Researcher: The target is a MazF-family toxin protein from Methanosarcinaceae, possibly just one domain, and the binder is a nanobody.

Target sequence: MVHKGNIVIIPFPFTDNNNTKLRPAIAVSDQMRQDVILCQVTFRKPADNCAVWFSDSDLSEGALRQGSWIRVNKIFTMDSSNILKIIGTVHIKKQKEIQDKLLKLFL

Starting nanobody: QVQLVESVGGLVQPGDSLRLSCAASGPNFDDYTIAWFRQVPGKEREFVSHIITERFLIYADSVEGRFTISRDSAKRTVYLQMNTLAPEDTAAYYCAAFRLSYSGGEYTLVPQSWGQGTLVTVSS

What is the site like?

Modeller: It combines nonpolar strand residues of the target, including Ile9, Pro11, Leu22 and Leu84, with polar groups such as Arg65, Asp79 and Asn82. Numbering is sequential along each chain, with no antibody scheme. Every structure and binding outcome here is computed rather than measured.

Researcher: How do the nanobody replacements E54A, Y102N and G105K change affinity?

Modeller: They probably raise it, and this variant becomes the template. In CDR2, Ala54 largely gives up the glutamate's contact with target Ser81. In CDR3, Tyr102 lay against target Phe43 and Arg65 and hydrogen-bonded to Gln66, whereas Asn102 bonds to the Leu64 backbone. Lys105 stays peripheral, and binder Tyr107 loses contact with Leu64. A small polar residue may suit this target loop, but no single replacement can take the credit.

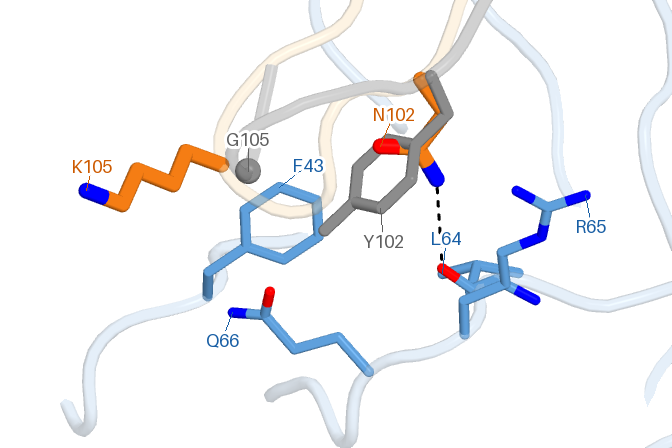
Y102N and G105K near target Phe43, Leu64, Arg65 and Gln66, with old side chains gray, new ones orange and the target blue. Throughout, dashed lines are the polar contacts of just the one model drawn; the text counts only contacts that most of the models share.

Researcher: Do D31E, I52W and Y107M make a better or a worse binder?

Modeller: A far worse one, by prediction, with no reliable pose. In the template, Asp31 of CDR1 grazes target Lys85, Ile52 of CDR2 rests on Pro11, and Tyr107 of CDR3 fits against Ile9, Leu22, Pro24 and Ile87. Tryptophan may be too bulky, or methionine a poor substitute for the ring.

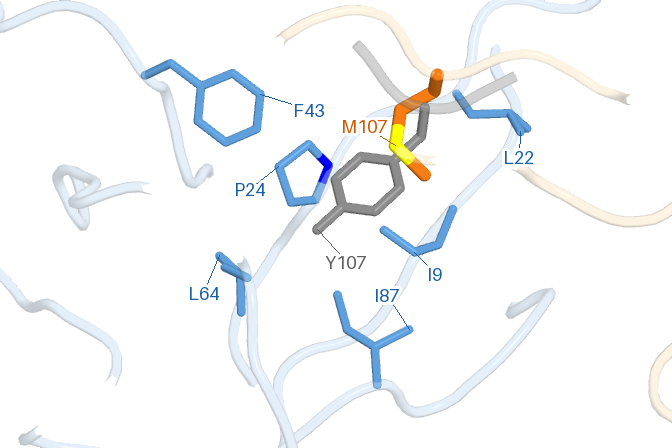
Y107M overlaid on the template's pose, near target Ile9, Leu22, Pro24 and Ile87.

Researcher: Are F56M, N102Q and Y107E expected to enhance or reduce affinity?

Modeller: To reduce it sharply, leaving no dependable model of the complex. Phe56 of CDR2 covered target Pro11, Pro13 and Thr20, and the longer Gln102 might miss the Leu64 backbone. Glu107 would bring charge onto a nonpolar patch, which is usually costly.

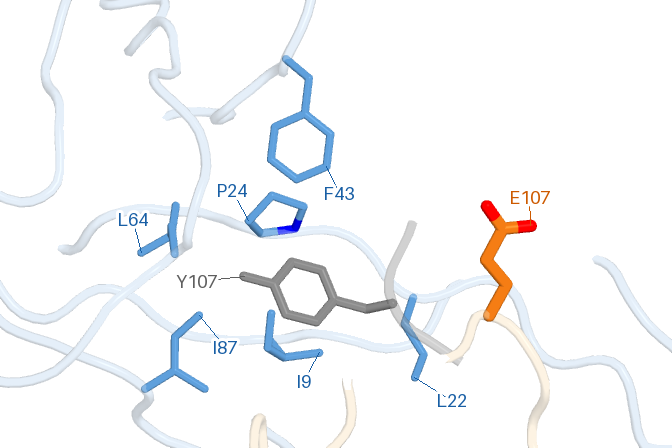
Y107E overlaid on the template's pose, near target Ile9, Leu22, Pro24 and Ile87.

Researcher: Would I52R, R55I and F56L tighten or loosen the grip?

Modeller: Likely loosen it greatly; no convincing pose emerges. This CDR2 variant puts a charge where Ile52 met target Pro11, removes Arg55's salt bridge to target Asp79 and trims the side chain at 56. Any of these could contribute.

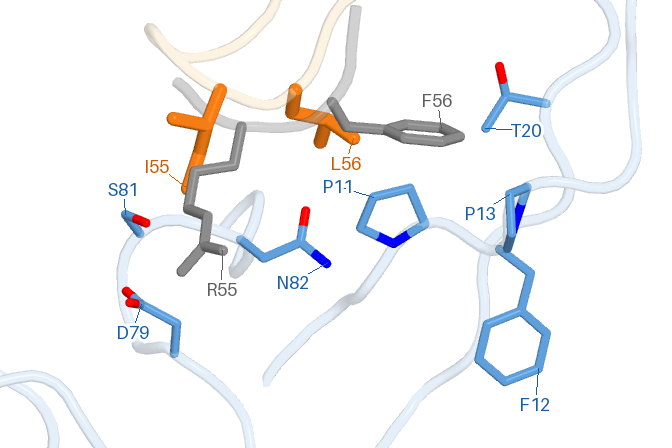
F56L and R55I overlaid on the template's pose, near target Pro11, Thr20 and Asp79.

Researcher: What consequence do L100M, Y107R and T108G have for binding?

Modeller: Predicted binding becomes much weaker, and the placement is uncertain. In CDR3, Leu100 touched target Ile9, while Thr108 only brushed Leu22. Arginine may suit Tyr107's nonpolar surroundings poorly, and glycine could slacken the loop.

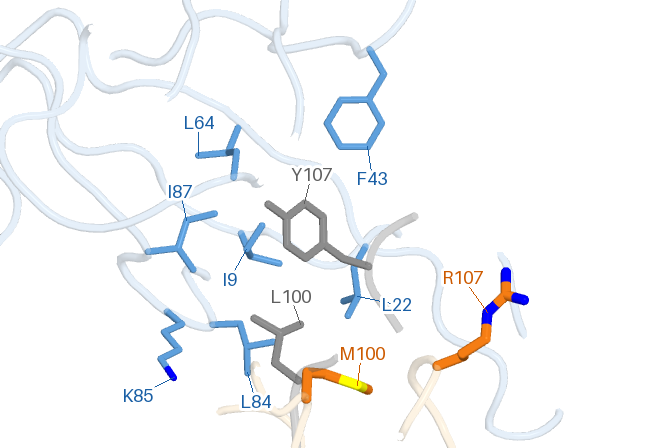
Y107R and L100M overlaid on the template's pose, near target Ile9, Leu22 and Ile87.

Researcher: How do K105S, Y107H and L109R change affinity?

Modeller: They probably lower it steeply, with no trustworthy pose. Lys105 made little contact, but Tyr107 and Leu109 both lay against target Leu22. A smaller, more polar ring and a charged chain plausibly cover that surface badly.

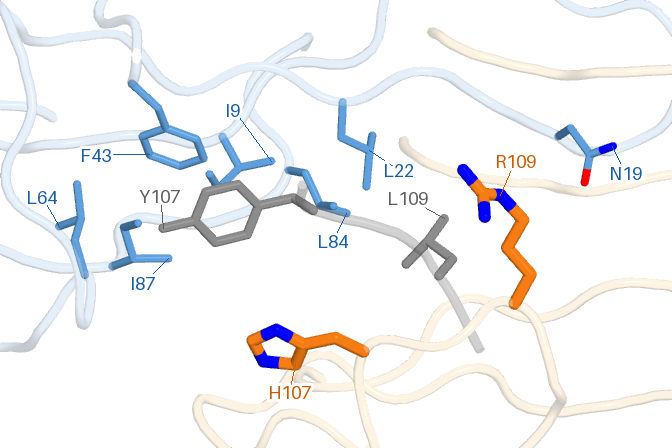
Y107H and L109R overlaid on the template's pose, near target Ile9, Leu22 and Ile87.

Researcher: Is the binder better or worse with T33I, N102W and Y107K?

Modeller: Much worse in the prediction, which cannot place it with confidence. Thr33 of CDR1 only skimmed target Leu84. Tryptophan removes the amide of Asn102, the residue bonded to target Leu64, and lysine brings charge to the Tyr107 patch. Their effects cannot be separated.

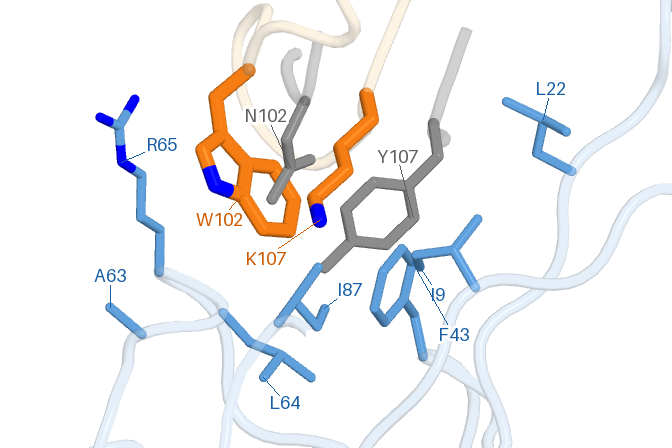
Y107K and N102W overlaid on the template's pose, near target Ile9, Leu22, Leu64 and Arg65.

Researcher: Is G104D expected to enhance or reduce affinity?

Modeller: Neither, so the template keeps glycine. This CDR3 residue grazed target Phe43 and Gln66, and aspartate only grazes Arg65. Binder Ser101, Ser103 and Glu106 gain backbone hydrogen bonds to Arg65, but the contacts don't explain why those bring no benefit.

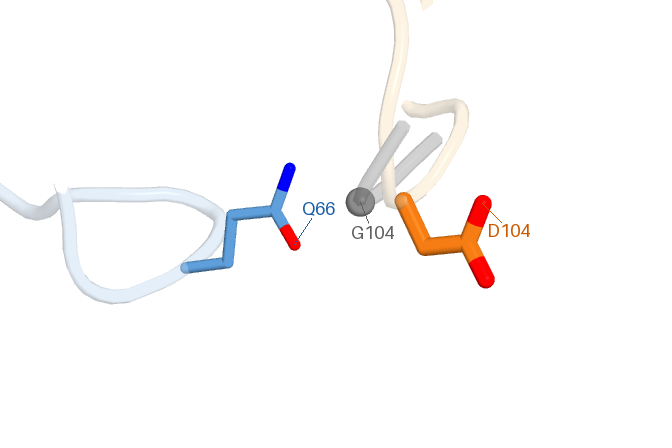
G104D beside target Gln66.

Researcher: Would I52P tighten or loosen the grip?

Modeller: Loosen it drastically, the prediction suggests, with no credible pose. Ile52 rested on target Pro11. Proline shortens that nonpolar reach and restricts the backbone, so it may distort CDR2.

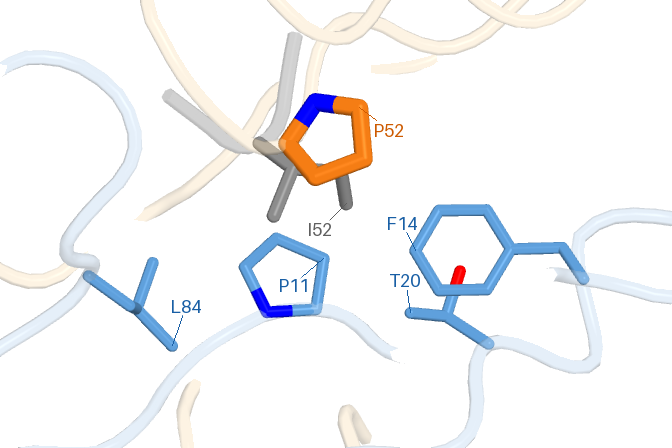
I52P overlaid on the template's pose, near target Pro11, Thr20 and Leu84.

Researcher: What does F56T do to binding?

Modeller: Modelled binding becomes much stronger, and this is the new template. Threonine gives up the ring's contacts with target Pro13 and Thr20, but keeps Pro11 and adds a hydrogen bond to Asn82. Binder Asn102 and Ser103 also engage Arg65. A compact side chain offering both a methyl and a hydroxyl seems to suit this partly polar spot.

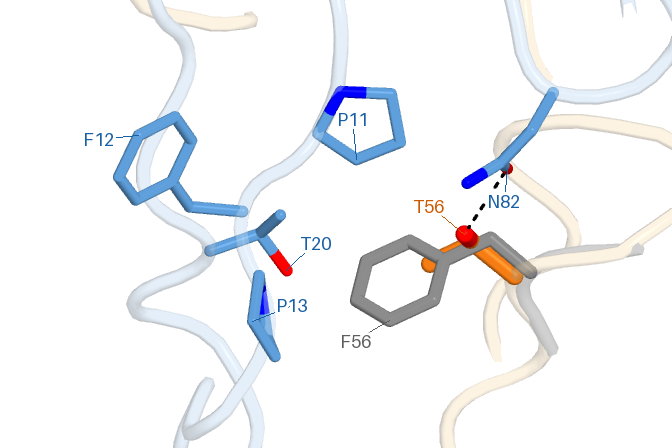
F56T among target Pro11, Pro13, Thr20 and Asn82.

Researcher: How does S103D change affinity?

Modeller: It probably leaves it unchanged, and serine stays. Ser103 in CDR3 had a backbone hydrogen bond to target Arg65, which aspartate hardly touches. The nearby opposite charges form no salt bridge.

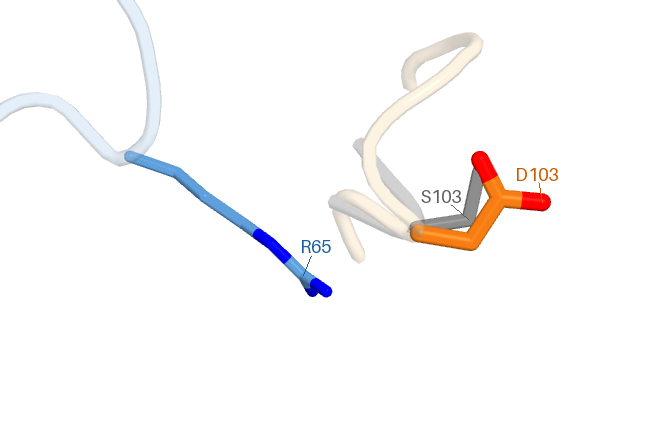
S103D beside target Arg65.

Researcher: Does T56Y make a better or a worse binder?

Modeller: A worse one, as modelled. Tyrosine keeps target Pro11 and reaches Thr20, but loses the bond to Asn82. Threonine thus beats both aromatics, perhaps because its hydroxyl sits at the right distance.

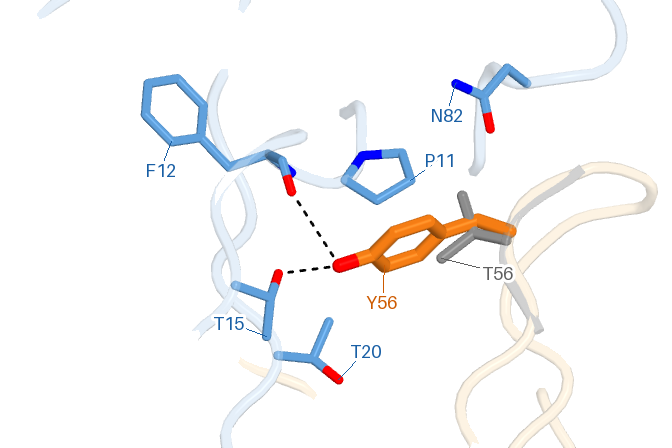
T56Y among target Pro11, Thr20 and Asn82.

Researcher: Are I52V, S103A and Y107S expected to enhance or reduce affinity?

Modeller: To reduce it heavily, with no firm pose. In this template, Ile52 meets target Thr20, Ser103 bonds to Arg65, and Tyr107 covers Ile9, Pro24, Phe43 and Ile87. All three shrink, and losing the ring presumably sacrifices the most surface.

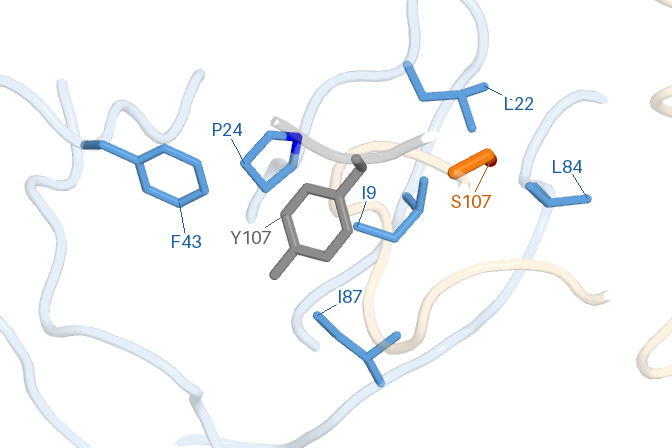
Y107S overlaid on the template's pose, near target Ile9, Pro24, Phe43 and Ile87.

Researcher: Would I52L, R55G and Y107G tighten or loosen the grip?

Modeller: Likely loosen it severely; the complex cannot be modelled reliably. Leucine reshapes the side chain facing target Thr20, while the glycines erase both the Asp79 salt bridge and the ring's packing.

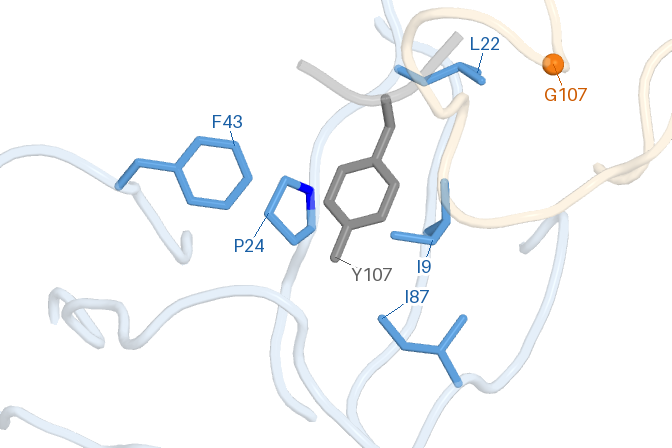
Y107G overlaid on the template's pose, near target Ile9, Pro24, Phe43 and Ile87.

Researcher: What consequence does L109P have?

Modeller: Computed binding becomes far weaker, without a settled pose. Leu109 lay against target Leu22. Proline cuts back that side chain and cannot donate a backbone hydrogen bond, so it may disrupt how CDR3 lies along the target.

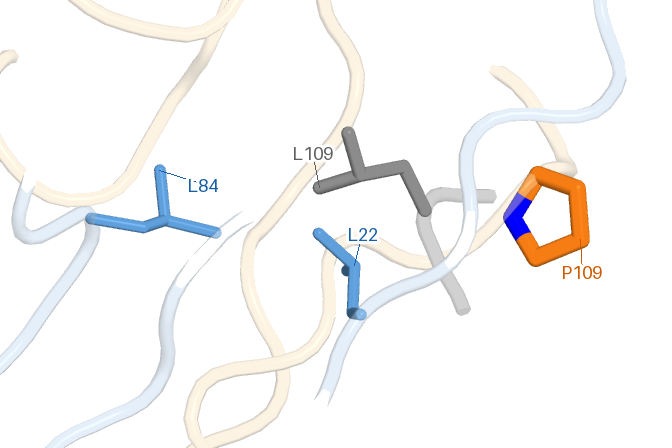
L109P overlaid on the template's pose, near target Leu22 and Leu84.

Researcher: How does L100I change affinity?

Modeller: It probably raises it, and the template takes it on. Leucine reached only target Ile9, while isoleucine also meets Leu22, Leu84 and Lys85. Binder Tyr107 now packs against Leu22 and forms a backbone-to-backbone bond with it, and Leu109 forms one with Thr20, though Ile52 loses Thr20. Branching nearer the backbone may seat CDR3 more snugly.

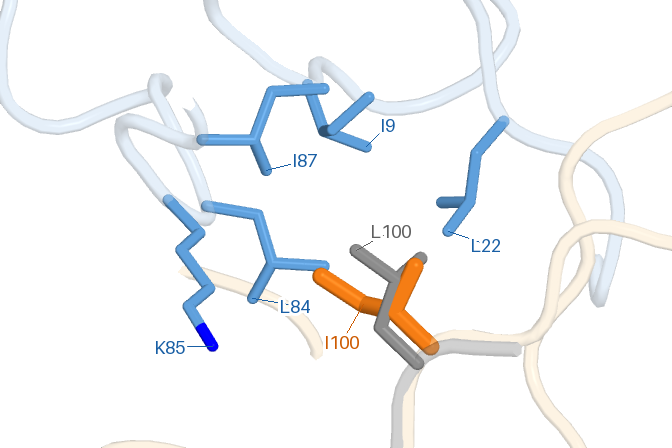
L100I among target Ile9, Leu22, Leu84 and Lys85.

Researcher: Is the binder better or worse with T108V?

Modeller: Predicted to be worse. Thr108 lightly touched target Thr20, Lys21 and Leu22, and valine brushes only Leu22. Binder framework residue Phe47 also loses target Asn17 and Asn18. The shapes are similar, so the hydroxyl may matter, although no hydrogen bond shows why.

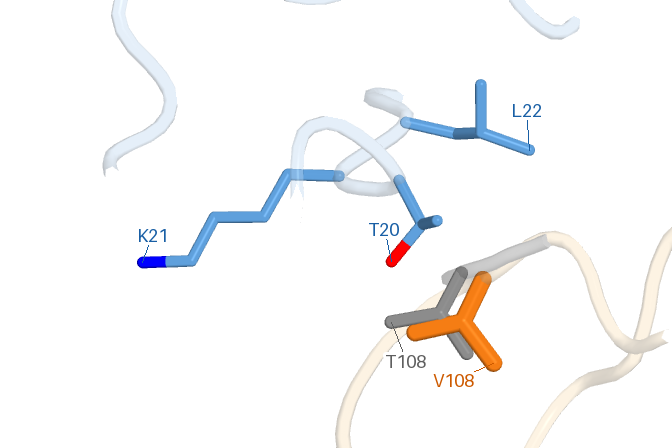
T108V beside target Thr20, Lys21 and Leu22.

Researcher: Which design comes out best overall?

Modeller: The template carrying E54A, F56T, L100I, Y102N and G105K. It is predicted to bind far better than the start, with a confidently modelled interface.

Final sequence: QVQLVESVGGLVQPGDSLRLSCAASGPNFDDYTIAWFRQVPGKEREFVSHIITARTLIYADSVEGRFTISRDSAKRTVYLQMNTLAPEDTAAYYCAAFRISNSGKEYTLVPQSWGQGTLVTVSS

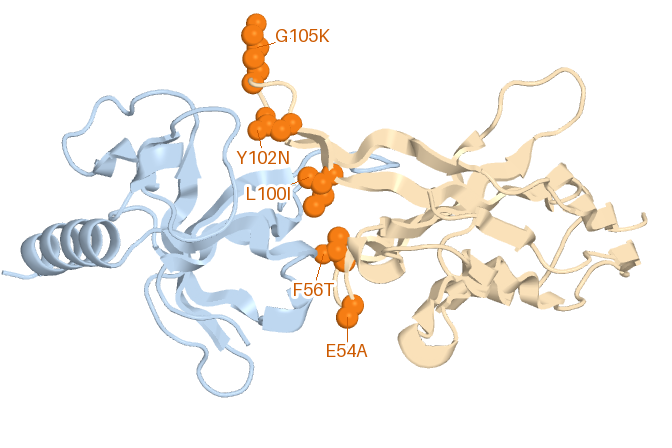
The final complex, with the target pale blue, the binder pale orange and side chains that differ from the start as orange spheres.

Researcher: What does this target want from a binder?

Modeller: The predictions favor nonpolar CDR3 side chains over the target's Ile9 and Leu22: a branched Ile100, the ring of Tyr107, and Leu109, with the last two also pairing with the target's backbone. In CDR2, they favor nonpolar Ile52 on target Pro11, small hydroxyl-bearing Thr53 and Thr56 bonded to Asn82, and positive Arg55 opposite Asp79. Binder residues 102 to 104 meet target Arg65 and Gln66 through backbone bonds, and aspartate at 103 or 104 adds nothing.

They disfavor proline at 52 or 109, aromatics at 56 and valine at 108. Every variant lacking Tyr107 or Arg55 fares far worse, though always alongside other replacements, so keeping those two is a prudent inference.